Interviewer: What is the target, and where is the site?

Designer: It is the bacterial addiction module toxin RelE. The site spans its N-terminus, first strand and neighboring helices, and the binder is a nanobody. All structures and binding effects here are computed estimates, with no experiment behind them.

Interviewer: The target sequence is: MHRLLFTTQAKKDYEALHGKLKAQVDKGLERICKNPHVGKPLGGELKGSRSERVSSFRIIYRIYEKTVEVLVLVIEHRKSVYGGH

The starting nanobody, numbered sequentially along its chain, is: QVQLQESGGGTVQPGGSLKLSCSAAPEISFSIRSVGWFRQAPGQEREFVAGISGYGDSTYYADSVKGRFTISRDNAMNAVYLQMNSVKAEDTAVYYCAAGDLFSDPTKPDSMGYWGQGTQVTVSS

Predicted complex (target, then binder):
């Protein structure tokens, strides 16, 4: 399993979650820890990062294989289907 | 409904050793949660024993158990353990496992959302 690290922004994002959505994000974080490659690879300015969908939110993160760590960058609302990848 | 379950309690002589286990229902993952062991003797308040943070995996110990007890986590088994060495009469209590969220303070009972039913440890000659 990979160890989770959070940016300051990701910690703020997580602490703002409550109720059902927080429980769903917790499950998403668990999936990422067990298999960091579950998320979709991102391109462009986010190249090197991955996105794991959780309900109307997504978890954006990077994998550091040498240290067996996952850095969670943000947990944010997903963009619209027409604008998202 | 039982979401955390302690086991491994029993009677042990002073100076002996005992290993407590805490298992969780599948919907509760210890890998992303702070987990703590707490204990309560009759007529006393529940007190913190040992904890491991969900974020950072830092371990914490009450002064009364430092150097004698060790908390560990096995994410593959979804289990948390308390190895109790060099036990003393004052360690006699019901031991409880508890879990919070990723950033919960594992030393604070009020930060925990899930509790086990407890397992009795008795240190007796």
């Amino acid at each position: 399993m990979h160890r989770l690290l959070f940016t300051t922004q990701a910690k703020k994002d997580y602490e703002a979650l409550h109720g059902k959505l927080k429980a769903q994000v917790d499950k998403g974080l668990e999936r990422i820890c067990k298999n960091p490659h579950v998320g979709k690879p991102l391109g462009g300015e986010l190249k090197g990062s991955r996105s794991e969908r959780v309900s109307s939110f997504r978890i954006i993160y990077r994998i550091y294989e040498k240290t067996v760590e996952v850095l969670v960058l943000v947990i944010e609302h997903r963009k619209s289907v027409y604008g998202g990848h | 409904q039982v979401q955390l379950q302690e086991s491994g309690g029993g009677t042990v002589q002073p100076g002996g050793s005992l290993k407590l286990s805490c298992s969780a229902a599948p919907e509760i993952s210890f890998s992303i949660r702070s987990v703590g062991w707490f204990r309560q003797a009759p007529g006393q308040e529940r007190e913190f024993v040992a904890g491991i943070s969900g974020y950072g995996d830092s371990t914490y110990y009450a002064d009364s158990v430092k150097g004698r007890f060790t908390i560990s986590r096995d994410n593959a088994m979804n289990a948390v353990y308390l190895q109790m060495n060099s036990v003393k009469a004052e360690d006699t209590a019901v031991y409880y496992c508890a879990a919070g969220d990723l950033f919960s303070d594992p030393t604070k009972p009020d930060s925990m959302g899930y509790w086990g039913q407890g397992t009795q440890v008795t240190v007796s000659s």

How do they meet?

Designer: In CDR1, S29, S31 and I32 lie against target E30, M1 and D26, respectively. In CDR2, Y55 rests on the target's strand. In CDR3, D101, L102 and F103 gather around target Y14. This is our initial working design.

Interviewer: What's Y55E+F103W likely to do to binding?

Designer: Likely diminish it greatly. Y55 lies against target L5 and F6 and hydrogen-bonds to the F6 backbone, while F103 contacts target F6, K11 and Y14. The variant has no reliable placement, so either the new charge or the larger ring could be responsible.

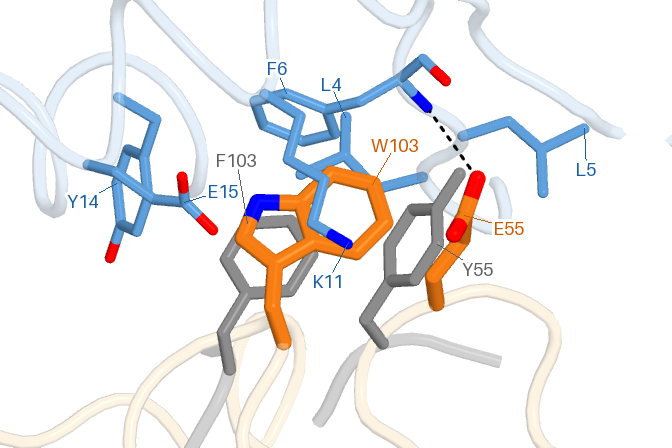
Y55E+F103W near target L5, F6, K11 and Y14, with old side chains gray, new ones orange and target residues blue. In every panel, a dashed line is a polar contact in that particular model; the description keeps to bonds found in a majority of the models.

Interviewer: Would R33S+D57V be a step backward for this binder?

Designer: Yes, predicted binding worsens sharply. R33 only grazes target D26, and binder D57 has no lasting contact, so the contacts hardly explain why no convincing complex forms. Losing a positive charge near that target aspartate may matter.

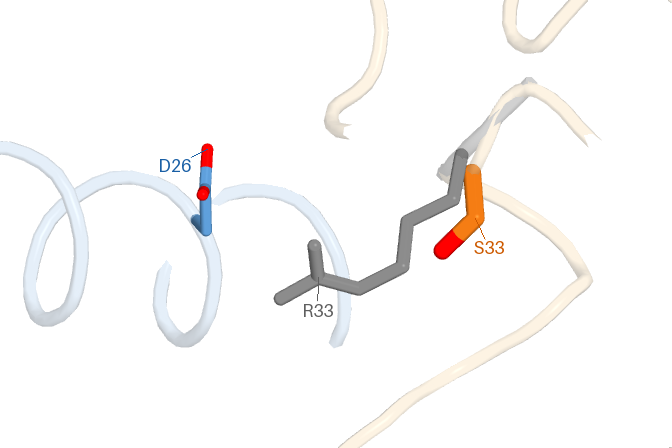
R33S beside target D26, overlaid on the earlier design's pose.

Interviewer: Assess whether S29D+Y55K is likely to gain or lose affinity.

Designer: Likely to lose a great deal, with no dependable binding mode. S29 hydrogen-bonds to target E30, which an aspartate could repel. Lysine also removes the ring resting on target L5 and F6.

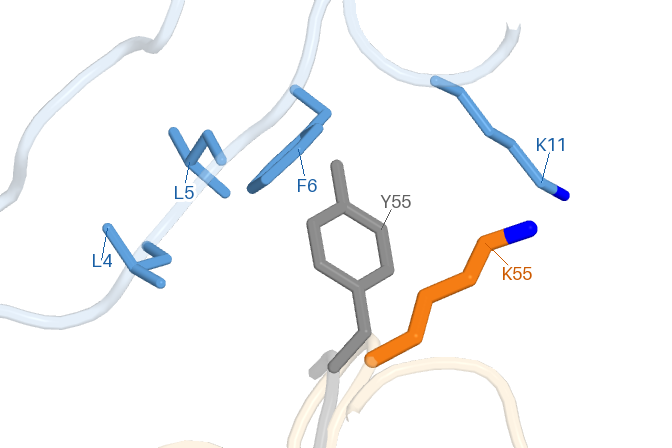
Y55K near target L4, L5, F6 and K11, overlaid on the earlier design's pose.

Interviewer: What's L102V+G113S likely to do to binding?

Designer: Likely enhance it, and this becomes the working design. V102 keeps leucine's contacts with target F6 and Y14, while binder position 113 makes no steady contact either way. Elsewhere, binder P26 gains a backbone hydrogen bond to target K27, and binder I32 reaches target L4. The shorter valine may let the nanobody settle differently, though neither swap is tested alone.

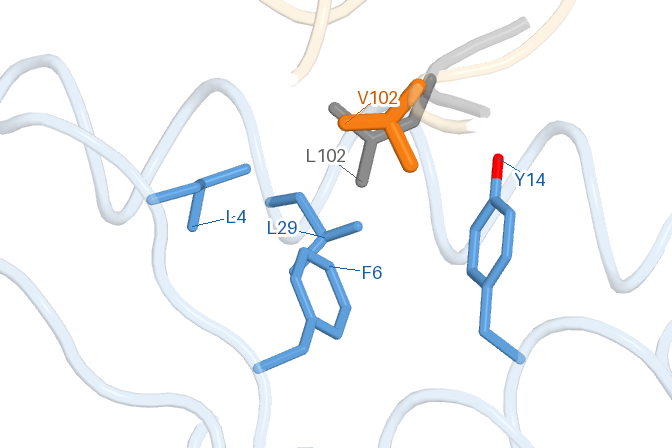
L102V among target L4, F6, Y14 and L29.

Interviewer: Would R33Y+D101Y be a step backward?

Designer: Yes, modeled binding is far worse. In the working design, R33 forms a salt bridge with target D26, and D101 with target K22. Neutral tyrosines cannot preserve those charge pairs, which may be why the variant finds no clear fit.

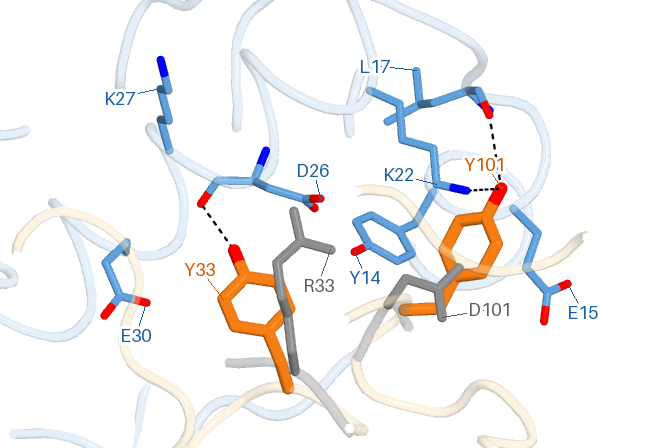
R33Y+D101Y near target Y14, K22, D26 and E30.

Interviewer: Is S29H+F103W likely to gain or lose affinity?

Designer: Likely to lose heavily. Histidine may disrupt serine's hydrogen bond to target E30, and tryptophan may crowd the patch formed by target F6, K11 and Y14. The complex is too uncertain to show new contacts.

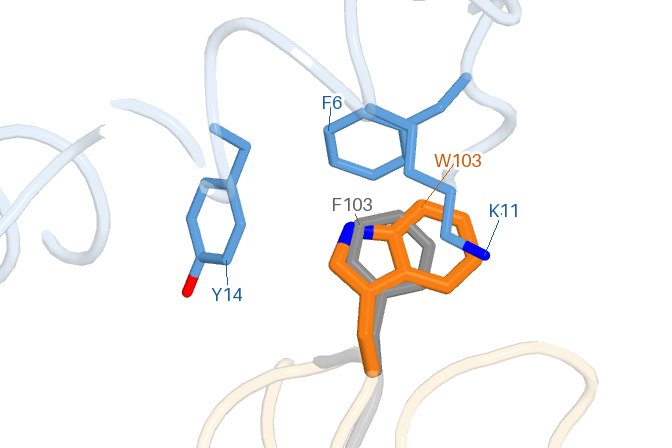
F103W against target F6, K11 and Y14, overlaid on the earlier design's pose.

Interviewer: What's V102Y+F103L likely to do to binding?

Designer: Likely weaken it severely, leaving no trustworthy arrangement. V102 and F103 both press against target F6 and Y14. Tyrosine adds bulk and a hydroxyl while leucine removes a ring, and this pair cannot tell us which change matters.

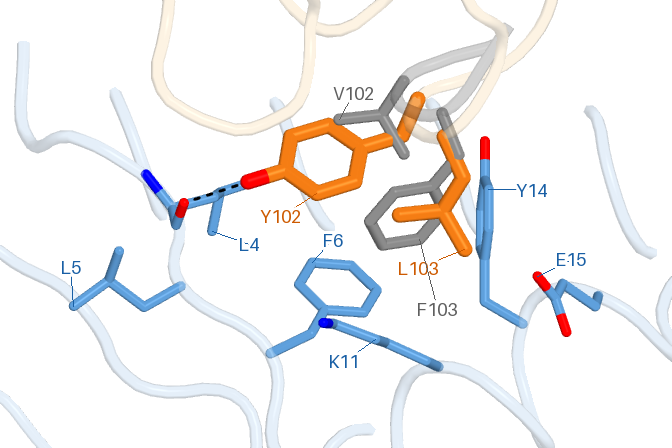
V102Y+F103L near target F6, K11, Y14 and E15.

Interviewer: Would Y55L+D101T set the binder back?

Designer: Yes, a long way, by prediction. Leucine lacks the ring and hydroxyl that Y55 presents to the target's strand, and threonine cannot make D101's salt bridge to target K22. Either loss might explain why the nanobody no longer docks convincingly.

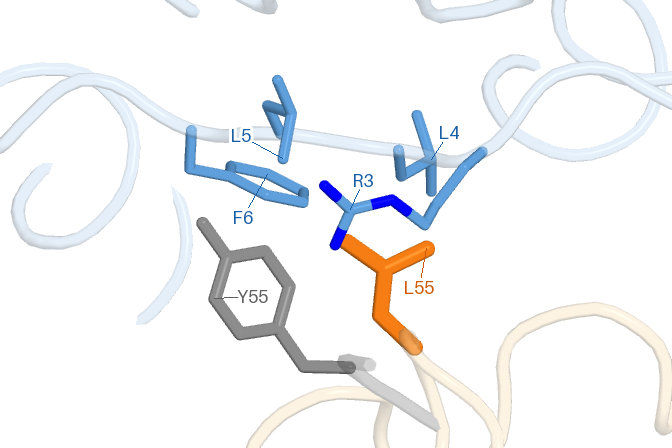
Y55L along target R3, L4, L5 and F6, overlaid on the earlier design's pose.

Interviewer: Assess whether S31L+Y55G is likely to gain or lose affinity.

Designer: Likely to gain a great deal, so both swaps join the working design. Where S31 touched only target M1, L31 also reaches E30 and K34, probably along the carbon stretches of their side chains. G55 gives up tyrosine's contacts but makes a backbone-to-backbone hydrogen bond with target L4, perhaps because glycine can approach the strand closely. Binder I32 adds contact with target E30, while binder P26 and N75 let go of target K27 and M1. The credit belongs to the pair.

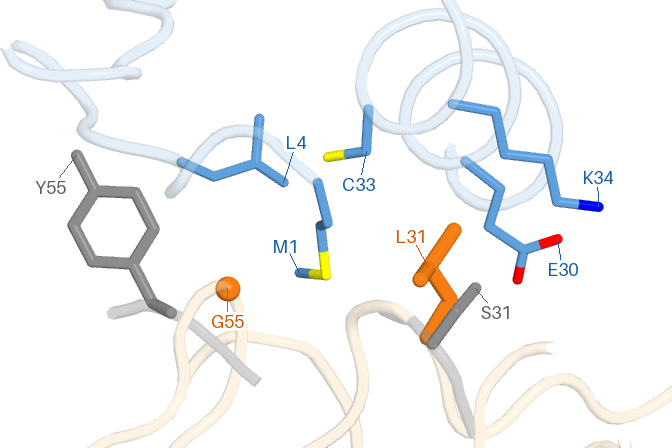
S31L+Y55G near target M1, L4, E30 and K34, with the old binder overlaid on the new pose.

Interviewer: What's L31P+G55F likely to do to binding?

Designer: Likely diminish it sharply. P31 keeps target M1 but loses E30 and K34, and F55 merely brushes target L4, without the backbone hydrogen bond. Proline seems to lack leucine's reach, and the ring may hold CDR2 away from the strand.

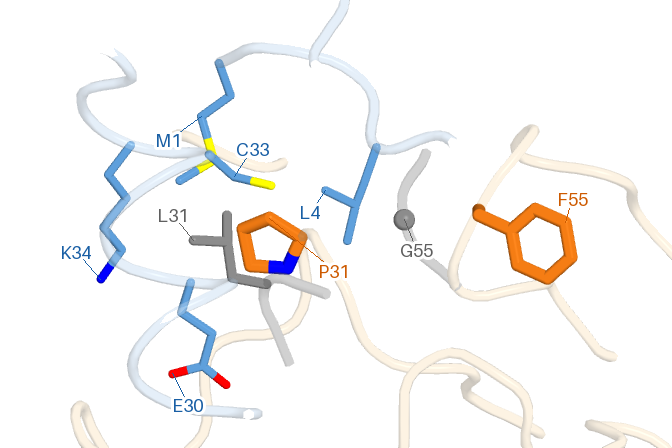
L31P+G55F near target M1, L4, E30 and K34.

Interviewer: Would I32F+F103L be a step backward?

Designer: Yes, computed binding worsens greatly. I32 nestles among target L4, D26, L29, E30 and C33, whereas F32 retains only D26 and E30. L103 keeps phenylalanine's partners and adds target E15. That suggests the trouble is a rigid ring fitting poorly into isoleucine's hydrophobic niche.

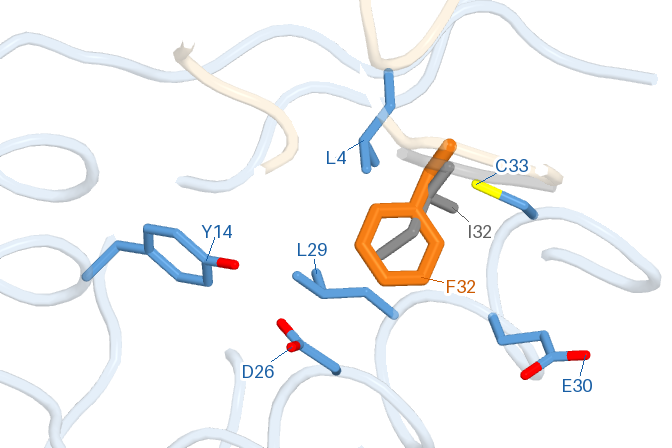
I32F among target L4, D26, L29, E30 and C33.

Interviewer: Is L31R+G56A likely to gain or lose affinity?

Designer: Likely to lose a lot. R31 touches target C33 and K34 but abandons M1 and E30. A56 gains a backbone hydrogen bond to target R3, which glycine only skimmed. That bond may not offset the lost packing and a positive charge beside target K34.

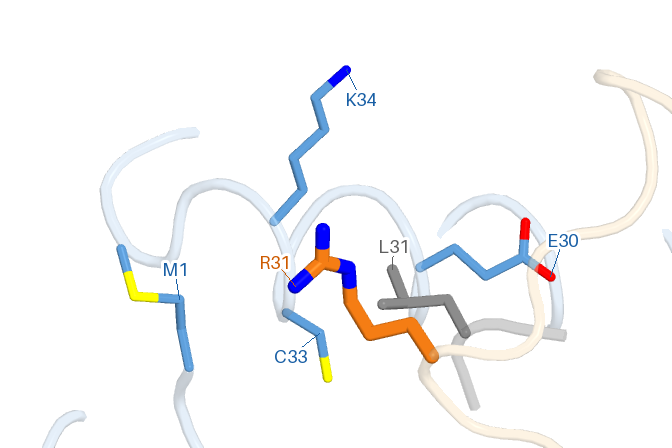
L31R near target M1, E30, C33 and K34.

Interviewer: What's D57G+F103L likely to do to binding?

Designer: Likely enhance it, and the working design takes both swaps. L103 holds target F6, K11 and Y14 and adds E15, so this patch does not seem to require a ring. G57 lightly touches target R3, where aspartate had no steady partner, and may also relax CDR2. Either swap could help, but the earlier losses with F103L now point more toward V102Y and I32F.

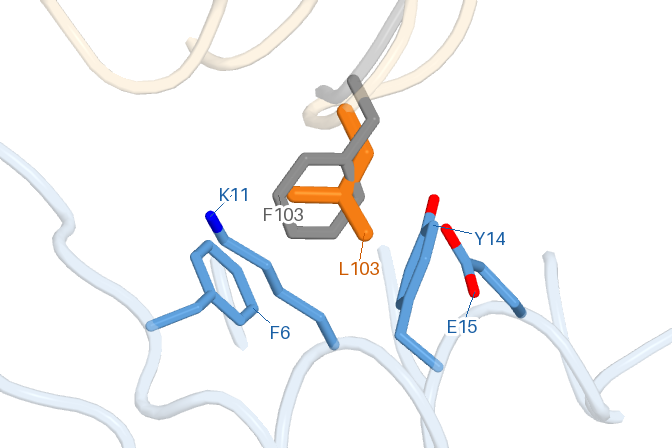
F103L against target F6, K11, Y14 and E15.

Interviewer: Would L31G+V102L be a step backward?

Designer: Yes, predicted binding falls steeply, with no settled complex. Glycine removes the side chain lying across target M1, E30 and K34. Leucine at binder position 102 contacted target F6 and Y14 in the starting design, so I suspect L31G more, though leucine may suit the present fit less well than valine.

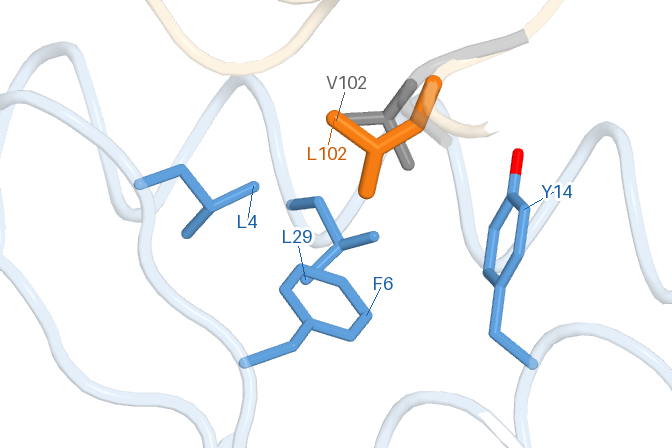
V102L among target L4, F6, Y14 and L29.

Interviewer: Assess whether G55V+L103Y is likely to gain or lose affinity.

Designer: Likely to lose substantially. Branched valine could hinder the backbone hydrogen bond to target L4, and tyrosine may be too long or polar for leucine's place by target F6 and Y14. Without a credible bound structure, both remain inferences.

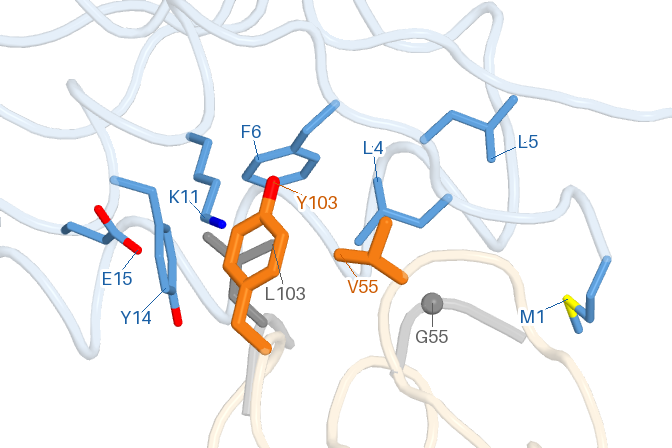
G55V+L103Y near target L4, F6, K11 and Y14.

Interviewer: What's S29N+D101Y likely to do to binding?

Designer: Likely diminish it greatly, leaving the nanobody's position unresolved. S29 now only grazes target E30, whereas D101 leans on target Y14 and pairs with K22. Losing that salt bridge is the more plausible cause.

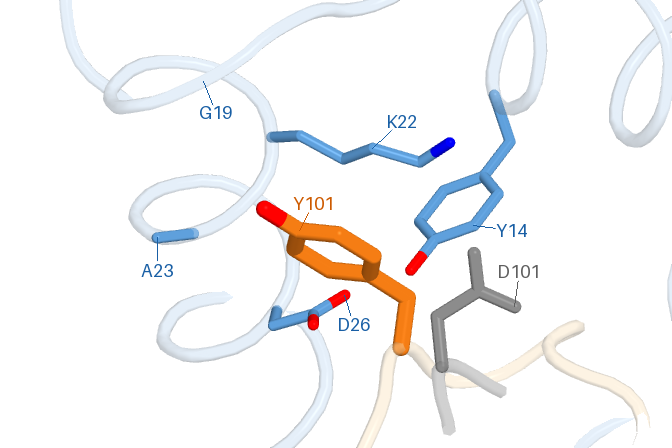
D101Y near target Y14, K22 and D26.

Interviewer: Would L31P+V102P set the binder back?

Designer: Yes, binding is expected to be far weaker, and no firm placement emerges. The swaps replace L31 against target M1, E30 and K34, and V102 against target F6 and Y14. Proline restricts the backbone and lacks an amide hydrogen, so either loop could be distorted.

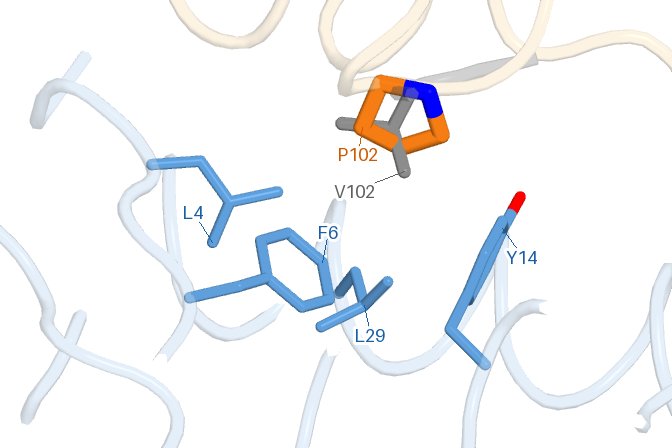
V102P among target L4, F6, Y14 and L29.

Interviewer: Is I32H+D101V likely to gain or lose affinity?

Designer: Likely to lose heavily. Histidine brings a polar ring to the niche lined by target L4, L29 and C33, and valine removes the charge facing target K22. Both could hurt, but the new contacts cannot be read reliably.

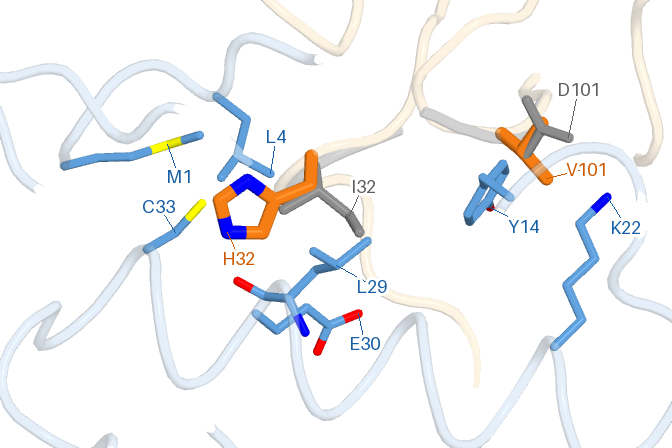
I32H+D101V near target L4, Y14, K22, L29 and C33, overlaid on the earlier design's pose.

Interviewer: What's S58T+L103D likely to do to binding?

Designer: Likely weaken it drastically, with no well-defined complex. S58T is a mild change at a residue that just brushes target R3. Aspartate in place of L103 looks costlier, putting a negative charge against target F6 and Y14 and close to E15.

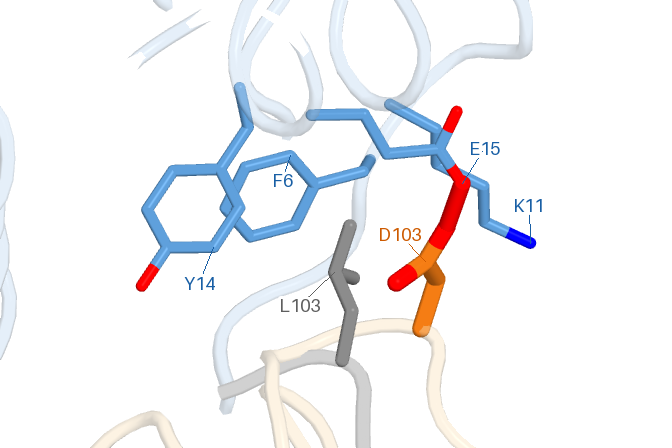
L103D near target F6, K11, Y14 and E15.

Interviewer: Which design comes out best overall?

Designer: The one carrying S31L+Y55G+D57G+L102V+F103L+G113S. It has a confidently modeled interface and is predicted to bind far better than the start.

Its sequence is: QVQLQESGGGTVQPGGSLKLSCSAAPEISFLIRSVGWFRQAPGQEREFVAGISGGGGSTYYADSVKGRFTISRDNAMNAVYLQMNSVKAEDTAVYYCAAGDVLSDPTKPDSMSYWGQGTQVTVSS

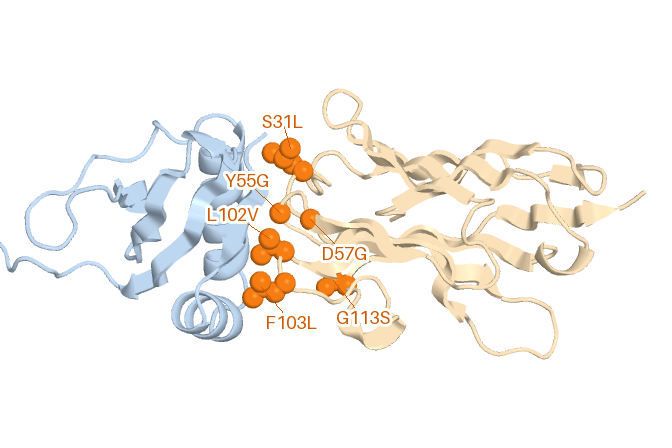
The whole final complex, with the target pale blue, the binder pale orange and side chains that differ from the start as orange spheres.

Interviewer: What does this target want from a binder?

Designer: The predictions favor aliphatic side chains on two patches. In CDR1, L31 covers target M1, E30 and K34, and I32 fits among target L4, L29 and C33. In CDR3, V102 and L103 cover target F6 and Y14. Complementary charges accompany them, with binder R33 facing target D26 and binder D101 facing target K22. In CDR2, the favored residue is G55, whose backbone hydrogen-bonds to that of target L4.

They disfavor removing those charges, placing rings at binder position 32, or using proline, glycine or arginine at 31. Designs with tyrosine or proline at 102, or tryptophan, tyrosine or aspartate at 103, also fare poorly, as do those replacing G55 with valine or phenylalanine. Because the swaps all come in pairs, each single-position preference is an inference.